User: The residue that stands out in this binding site is a phenylalanine, a large greasy ring sitting in a loop. The target is the sulfur carrier protein ThiS from Verrucomicrobiales, a small protein that carries sulfur for making the thiazole part of thiamin. Its sequence is: MQITLNGQPHELAATRSVEQLLQDVGLGGKPVVVELNLEAIFPRDFSTTQVNDGDRVEIVTLAAGG
The starting binder is an antibody Fv, VH then VL: VH: EVQLVESGGVLVKPGGSLKLSCAASGFTFSDYEMSWVRQTPEKRLEWVATISQTGSKKYYTDDVKGRFTVSRDNARNNLFLQMSHLRSEDTGIYYCSRGFLGYLFEFWGRGTTLTVSS VL: DIQMTQSPTSLSVSVGETVTITCRISENVYLYLAWYQQKEGKSPQLLVYAASNLADGVPSRFSGSGSGTQYSLKINSLQSEDFGNYYCQHHYETPLTFGGGTKVEIK

A model of the two together, with the target as the first chain:
Amino acid sequence: MQITLNGQPHELAATRSVEQLLQDVGLGGKPVVVELNLEAIFPRDFSTTQVNDGDRVEIVTLAAGG
Amino acid sequence: EVQLVESGGVLVKPGGSLKLSCAASGFTFSDYEMSWVRQTPEKRLEWVATISQTGSKKYYTDDVKGRFTVSRDNARNNLFLQMSHLRSEDTGIYYCSRGFLGYLFEFWGRGTTLTVSS
Amino acid sequence: DIQMTQSPTSLSVSVGETVTITCRISENVYLYLAWYQQKEGKSPQLLVYAASNLADGVPSRFSGSGSGTQYSLKINSLQSEDFGNYYCQHHYETPLTFGGGTKVEIK
């Protein structure tokens, strides 16, 4: 399946939770903002929110100054 | 410049209903989650409700579930809070706030005052 | 619900002093912690987000720190415009909750 991740095509082998996607891109455990299809996701909900084929995902790292 | 202007706060009797409005300008309204936060007479801050950018997700503090409904009109840049079954503990200043990076409250309006009293 | 306890409840300090406000939280919020300032007669303003990042336009005398269940806001060399109320708030899950506030006033 294919998604748009930060404006770029991104290939996924299977459906992922937002948390799994964050781990795949090396951002697990870091404070981030995730927007799925133009809507922000609470961090508590990362593990229960699924990313599907054709989804648009934006990830912004909050710890850039830390 | 970001502007948020709340209106509709008045004196209401317990059990009454009221709709608050927030007019937004100076930004692309539909790009942001929007929230209502209230401040009690004791100066405590209490989050009331949040609505996602498209309106598909709505979140409420437990105290207001079933009594308050948050909504938005992205075409007219308005945020609303429909309140019913009002109680004295709902008294306070109600602020409209624009979301920032994961449900933060970056910009706040001036507030509108709701008093619920016999 | 995540409960947030601020200490102290109030402070009486002089200009130039260093102030530390602490927020204790009932469970881990994983650095999703913000601080707000409210001056008399004004709306709250965001100071710090994600525990340690300063919001735009916030002077460098403000700093946030902490992890897990305990976070602090520090004001170095307090200025006359820094008097007011300070609130912590987590941004991890619903319901979003605030600390009870800390009043910082002139000695």
């Amino acid at each position: 399946m294919q998604i748009t991740l930060n404006g770029q095509p991104h290939e996924l082998a299977a459906t992922r939770s937002v948390e799994q996607l964050l781990q795949d891109v090396g951002l697990g455990g870091k404070p981030v903002v995730v927007e799925l299809n133009l809507e922000a996701i609470f961090p508590r909900d990362f593990s229960t929110t699924q990313v599907n084929d054709g989804d648009r995902v934006e990830i912004v790292t909050l710890a850039a100054g830390g | 410049e970001v502007q948020l202007v709340e209106s509709g706060g008045v004196l209401v009797k317990p059990g009454g209903s009221l709709k608050l409005s927030c007019a937004a300008s100076g930004f692309t309204f539909s790009d942001y989650e929007m929230s209502w936060v209230r401040q009690t007479p004791e100066k405590r801050l209490e989050w009331v409700a949040t609505i996602s950018q498209t309106g598909s997700k709505k979140y409420y503090t437990d105290d207001v579930k079933g009594r308050f409904t948050v909504s938005r009109d992205n075409a007219r840049n308005n945020l609303f809070l429909q309140m019913s079954h009002l109680r004295s503990e709902d008294t306070g200043i109600y602020y409209c706030s624009r979301g920032f990076l994961g449900y933060l409250f970056e910009f706040w309006g001036r507030g509108t005052t709701l008093t619920v009293s016999s | 619900d995540i409960q947030m306890t601020q200490s102290p409840t109030s402070l009486s300090v002089s200009v130039g002093e260093t102030v530390t406000i602490t927020c204790r939280i009932s469970e881990n919020v994983y650095l999703y912690l913000a601080w707000y300032q409210q001056k008399e007669g004004k709306s709250p303003q965001l100071l710090v987000y994600a525990a340690s990042n300063l919001a735009d336009g916030v002077p460098s005398r403000f700093s946030g720190s902490g992890s897990g269940t305990q976070y602090s806001l520090k004001i170095n060399s307090l200025q006359s415009e820094d008097f007011g109320n300070y609130y912590c708030q987590h941004h991890y899950e619903t319901p979003l909750t605030f600390g009870g506030g800390t009043k910082v006033e002139i000695k």
What holds the two together?

Reply: Residues are numbered sequentially along each chain. The phenylalanine is Phe42 of the target, and in the starting model VH Tyr59, VH Tyr103, VL Thr94 and VL Leu96 all pack against it. On one side of it, VH CDR-H2 gathers around the target's acidic Glu39. On the other, VL reaches the target's Pro31, Pro43 and Arg44, with VL Glu27 and Glu93 forming salt bridges to Arg44. The structures here are computed models, and the outcome of every edit is a computational prediction, not a measurement, so any of it could be wrong.

User: Let's begin in CDR-H2, with VH Q53R. The side chain of Gln53 hydrogen-bonds to the backbone of target Leu38, and it packs on Glu39. What does arginine do there?

Reply: The edit is favored by the calculation, so Arg53 joins the reference. The new side chain forms a salt bridge with target Glu35. Neighboring VH Ser52 and Thr54 lose contacts with Glu39, so the gain has a cost. A likely reason for the net benefit is charge: this part of the target is acidic, and arginine is positive where glutamine is neutral.

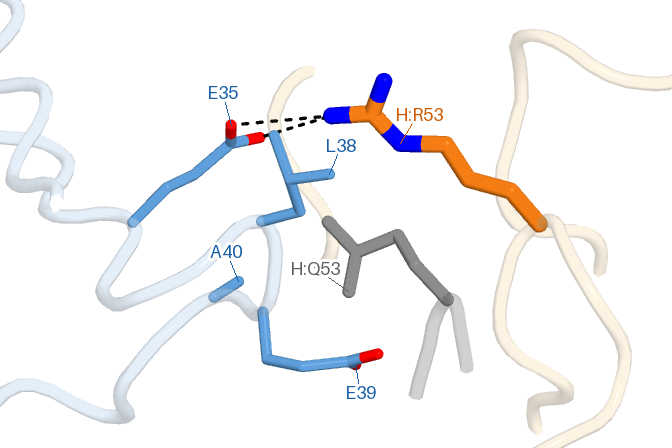
VH Q53R beside target Glu35, Leu38, Glu39 and Ala40, with the old side chain in gray, the new one in orange and the target's residues in blue. In every panel, a dashed line is a polar contact in that particular model; only those that persist from model to model count as bonds in the text.

User: Next is VL Y92V, in CDR-L3. Tyr92 packs on target Pro43 and Arg44, and its backbone hydrogen-bonds with the backbone of Arg44.

Reply: Valine ranks worse than the reference, and Tyr92 stays. The backbone hydrogen bond survives, as does packing on Pro43, but the packing on Arg44 is gone. Valine is smaller and has no ring, so it probably covers too little of this surface.

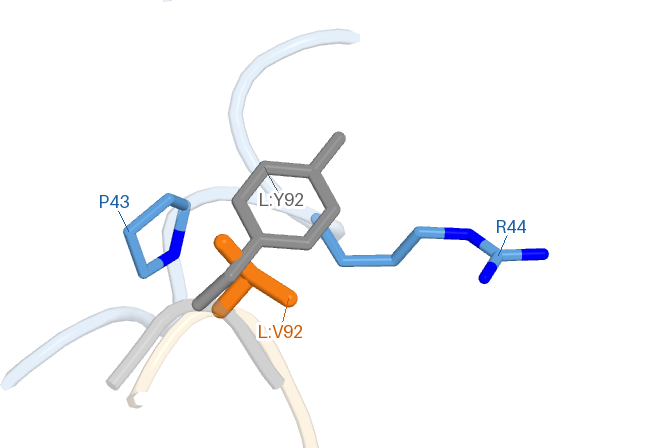
VL Y92V beside target Pro43 and Arg44.

User: What about VH S52H? With Arg53 in place, Ser52 no longer has a steady contact with the target.

Reply: This one is predicted to be harmless, but no help either; it ranks level with the reference, which keeps serine. His52 does pack on target Glu39. The added contact seems to be worth little in the calculation, and the model doesn't show why.

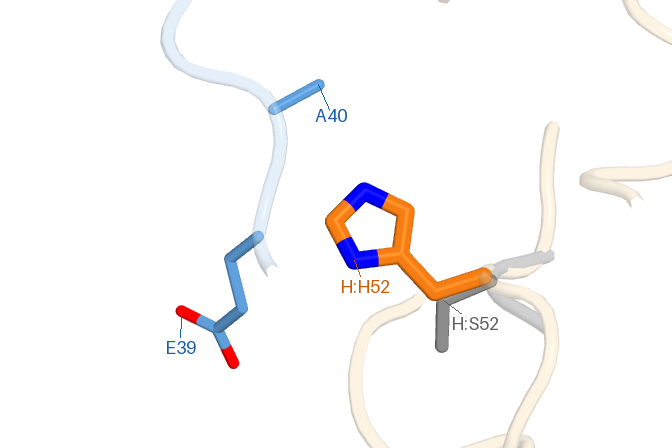
VH S52H beside target Glu39 and Ala40.

User: Now CDR-L2: VL A50N. Ala50 is a small side chain packed on target Pro31 and Leu62.

Reply: The modelled interface deteriorates, so alanine is kept. Asn50 still packs on Pro31 but loses Leu62, and nearby VL Asn53 loses its hydrogen bond to the backbone of Leu62. The likely problem is polarity: asparagine is a poor partner for a greasy leucine.

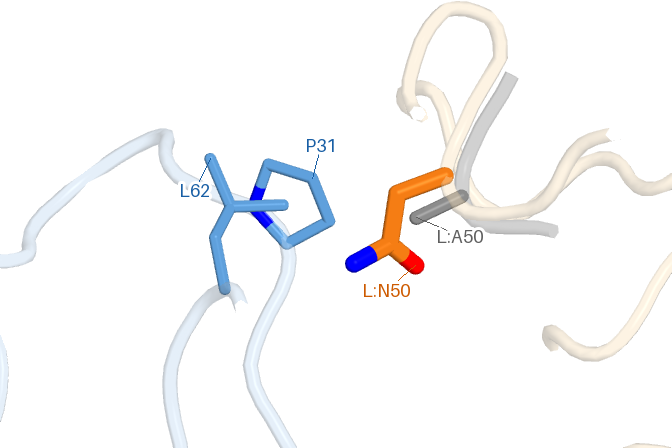
VL A50N beside target Pro31 and Leu62.

User: Back to the target's phenylalanine, with VH Y103F in CDR-H3. Tyr103 packs on target Ala40, Ile41 and Phe42, and its side chain hydrogen-bonds to the backbone of all three. Phenylalanine removes only the hydroxyl.

Reply: Phenylalanine outperforms tyrosine in silico, and the reference now carries Phe103 along with Arg53. The hydrogen bonds disappear, yet the packing on all three residues remains, and VL Leu96 gains packing on Phe42. One reading is that the aromatic ring matters more here than the hydroxyl.

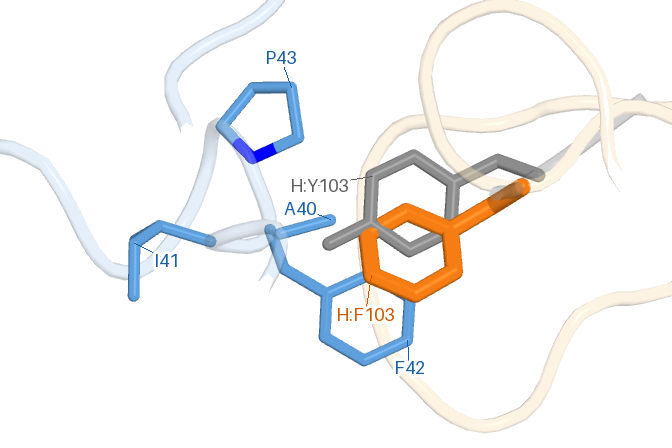
VH Y103F beside target Ala40, Ile41, Phe42 and Pro43.

User: The next round pairs two edits, VH E33Q and VL T94N. Glu33, in CDR-H1, only grazes target Ala40, while Thr94, in CDR-L3, packs on Phe42.

Reply: Together they rank better than the reference, and both are carried forward. The contacts don't explain it: Gln33 still only grazes Ala40, and Asn94 still packs on Phe42. Since the edits come as a pair, neither can be given the credit.

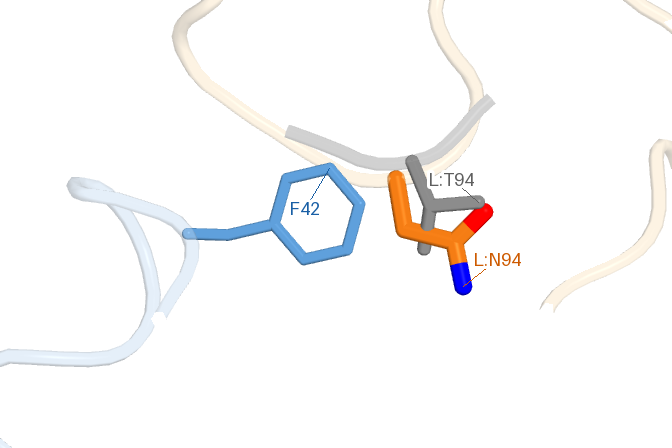
VL T94N, one of this round's two edits, beside target Phe42.

User: Suppose VH F103Y now puts the hydroxyl back. Phe103 is packing on target Ala40 and Phe42.

Reply: The swap makes no real difference to the ranking, and Phe103 stays in the reference. Tyr103 keeps the packing and regains a hydrogen bond to the backbone of Ala40. So the earlier advantage of phenylalanine doesn't reappear in reverse, and the preference looks weak or dependent on the surrounding residues. What both versions share is the ring.

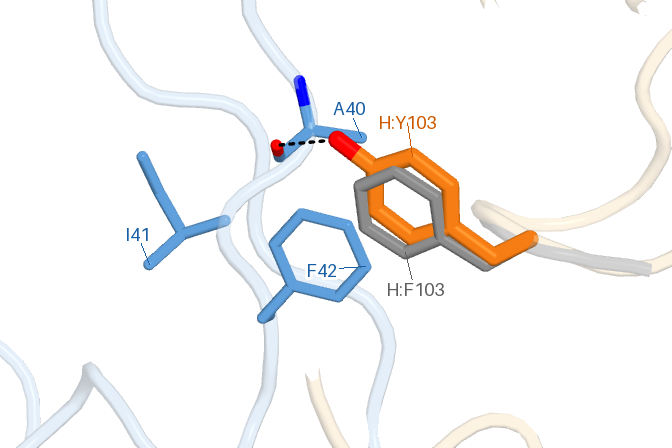
VH F103Y beside target Ala40, Ile41 and Phe42.

User: Then VH K57N, in CDR-H2. Lys57 packs on target Glu39, and the two carry opposite charges.

Reply: Asparagine is predicted to be harmless, ranking about even with the reference, which keeps lysine. Asn57 swaps the packing for a hydrogen bond to Glu39. Both side chains are polar enough to sit comfortably beside an acid, which may be why the exchange costs nothing.

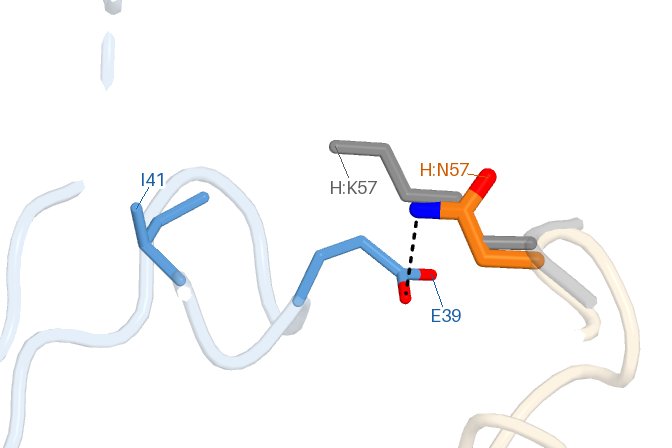
VH K57N beside target Glu39 and Ile41.

User: Here is another pair, both in VL: Y32E and Y92Q. Tyr32, in CDR-L1, packs on target Pro31 and Pro43, and its side chain hydrogen-bonds to the backbone of Val32. Tyr92 packs on Pro43 and Arg44, with its backbone bonded to the backbone of Arg44.

Reply: The pair is strongly disfavored by the calculation, and both tyrosines stay. Glu32 keeps only the packing on Pro43. Gln92 keeps its backbone hydrogen bond and its packing on Arg44 but leaves Pro43. Two aromatic rings are lost from a proline-rich surface, which probably explains much of the drop, though the round can't divide the blame.

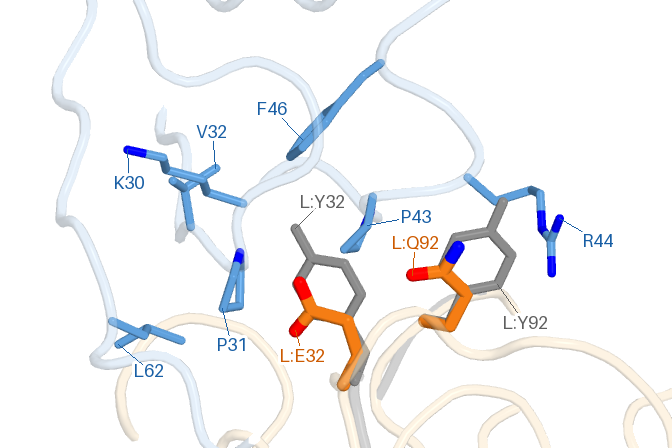
VL Y32E and Y92Q beside target Lys30, Pro31, Val32, Pro43, Arg44, Phe46 and Leu62.

User: In CDR-H3, VH L101A trims a large greasy side chain to a small one. Leu101 packs on target Val33 and Leu62.

Reply: The modelled interface neither improves nor deteriorates overall, and the reference keeps leucine. That is surprising from the contacts alone: Ala101 hardly meets Val33 or Leu62, and VH Arg53 also loses its hydrogen bond to the backbone of Leu38 and its packing there. The model shows no compensating contact, so the result is unexplained.

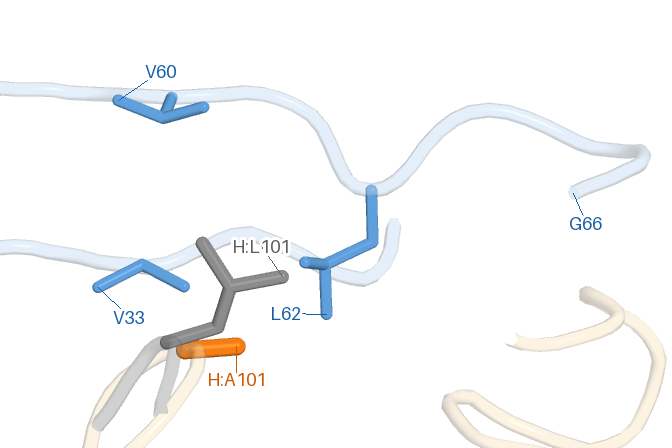
VH L101A beside target Val33, Val60, Leu62 and Gly66.

User: Consider VL Y32W together with VL N94S. Tyr32 has the contacts described earlier with Pro31, Pro43 and the backbone of Val32, and Asn94 packs on Phe42.

Reply: This pair ranks far worse, so Tyr32 and Asn94 remain. Trp32 packs on Pro31 and Pro43 and even adds Leu62, but the hydrogen bond to the backbone of Val32 is gone. Ser94 still packs on Phe42. A plausible reason is that position 32 needs tyrosine's hydroxyl as well as a ring, but the accompanying edit leaves that uncertain.

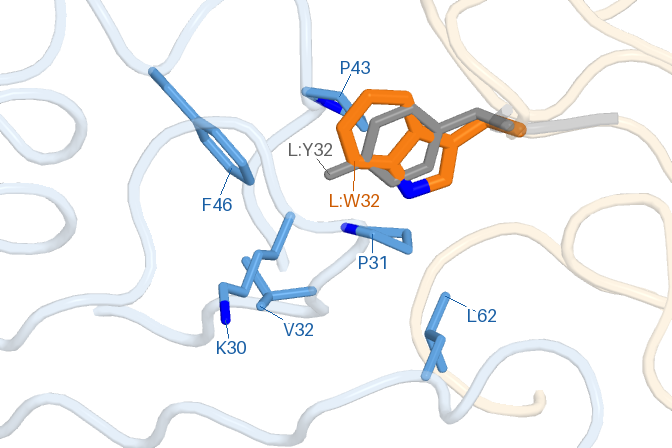
VL Y32W, one of this round's two edits, beside target Lys30, Pro31, Val32, Pro43, Phe46 and Leu62.

User: Position 103 of VH has held tyrosine and phenylalanine. How about F103W, a still larger ring system, where Phe103 packs on target Ala40 and Phe42?

Reply: Tryptophan ranks on a par with the reference, and Phe103 is kept. Trp103 packs on the same two residues. The site appears to accept aromatic side chains of different sizes, which fits the exchange with tyrosine.

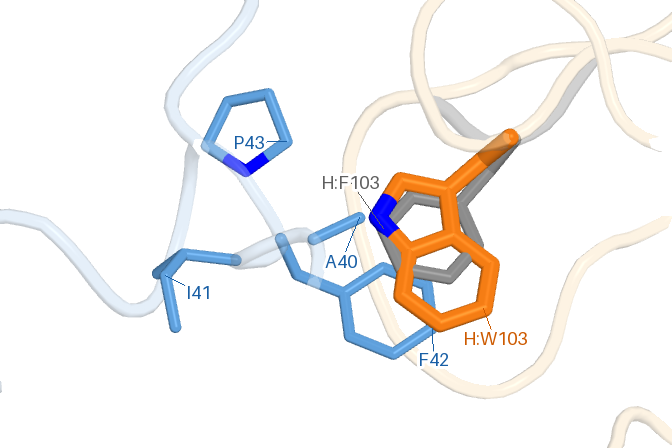
VH F103W beside target Ala40, Ile41, Phe42 and Pro43.

User: Two edits again: VH K57Y and VL A50E. Lys57 packs on target Glu39, and Ala50 packs on Leu62.

Reply: In combination they are predicted to be very harmful, and neither is adopted. Tyr57 still packs on Glu39, and VH Tyr59 gains a hydrogen bond to the backbone of Ala40. Against that, Glu50 packs on Pro31 instead of Leu62, VH Arg53 loses its contacts with Leu38, and VH Ser56 loses its hydrogen bond to Glu39. A charged side chain suits a greasy leucine badly, so A50E is a reasonable suspect, but it isn't tested alone.

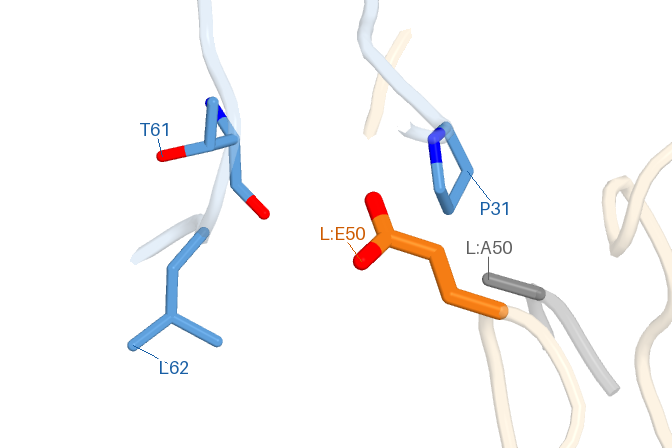
VL A50E, one of this round's two edits, beside target Pro31, Thr61 and Leu62.

User: Next come VH R53Y and VL N94W. Arg53 has its salt bridge with target Glu35, plus a side-chain hydrogen bond to the backbone of Leu38 and packing on Leu38. Asn94 packs on Phe42.

Reply: The pair underperforms badly in silico, and the reference is unchanged. Tyr53 keeps the Leu38 contacts and hydrogen-bonds to Glu35, but the salt bridge is gone. Trp94 still packs on Phe42, while VH Tyr59 loses its packing there. Losing arginine's positive charge probably hurts, though the bulky Trp94 may share the blame.

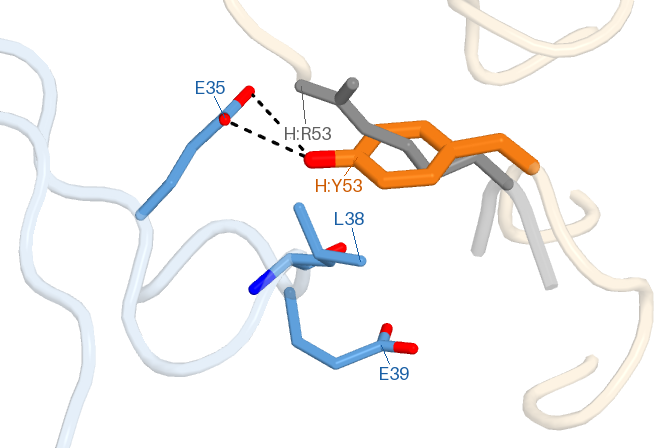
VH R53Y, one of this round's two edits, beside target Glu35, Leu38 and Glu39.

User: And VH S52N? Ser52 merely brushes target Glu39.

Reply: Asparagine is predicted to be neither helpful nor harmful, and serine stays. Asn52 also just brushes Glu39, while VH Ser56 loses its hydrogen bond to that residue. With so little contact at position 52 before or after, a small effect is unsurprising.

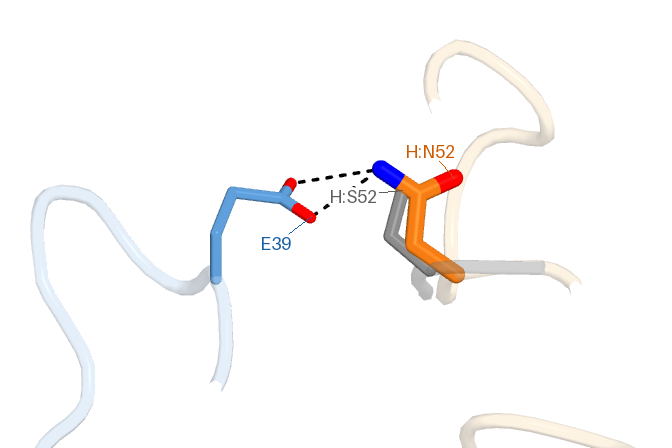
VH S52N beside target Glu39.

User: So which design comes out on top?

Reply: The best is the reference as it now stands, with VH E33Q, Q53R and Y103F and VL T94N. It ranks far better than the starting design, and its predicted interface is confident. VH then VL, it reads: VH: EVQLVESGGVLVKPGGSLKLSCAASGFTFSDYQMSWVRQTPEKRLEWVATISRTGSKKYYTDDVKGRFTVSRDNARNNLFLQMSHLRSEDTGIYYCSRGFLGFLFEFWGRGTTLTVSS VL: DIQMTQSPTSLSVSVGETVTITCRISENVYLYLAWYQQKEGKSPQLLVYAASNLADGVPSRFSGSGSGTQYSLKINSLQSEDFGNYYCQHHYENPLTFGGGTKVEIK

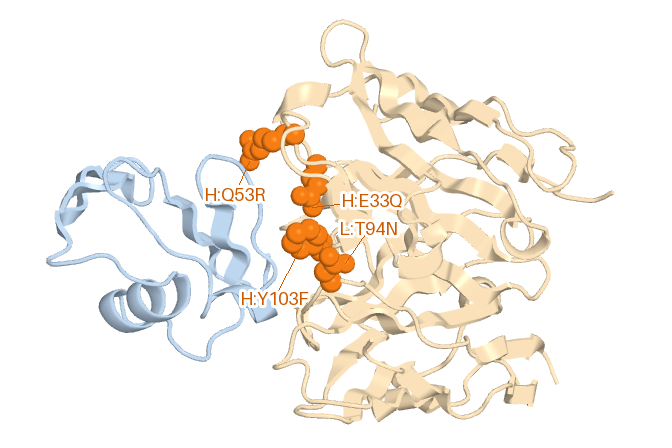
The whole final complex, with the target in pale blue, the binder in pale orange and the side chains that differ from the start as orange spheres.

User: What does this target want from a binder?

Reply: The predictions favor matching each patch of the target with its own chemistry. Near Glu35 and Glu39, they favor a positive side chain at VH 53: arginine beats glutamine on its own, and tyrosine appears only in a losing pair. Around Ala40 and Phe42, they favor an aromatic ring at VH 103, with tyrosine, phenylalanine and tryptophan ranking about alike in the later design.

Over Pro31, Pro43 and Arg44, they favor keeping VL Tyr32 and Tyr92. Valine at 92 is worse by itself; the other replacements at these two positions fail only in pairs, so their separate costs are unknown. Against Leu62, they favor a small, nonpolar residue at VL 50: asparagine there is worse alone, and glutamate is part of a poor pair.

Some positions are more forgiving. VH 52 accepts serine, histidine or asparagine, VH 57 accepts lysine or asparagine, and VH 101 tolerates alanine despite the lost contacts. VH Gln33 and VL Asn94 belong to a favorable pair whose benefit can't be divided. VL Glu27 and Glu93 are never varied, but their modelled salt bridges with Arg44 are a sensible reason to leave them alone.

What to avoid, then, is a polar or charged side chain at VL 50 facing Leu62, the loss of the VL tyrosines over the prolines, and, with less certainty, giving up the positive charge near Glu35. A new contact in a model is no guarantee of a better ranking, and a better ranking is still only a prediction.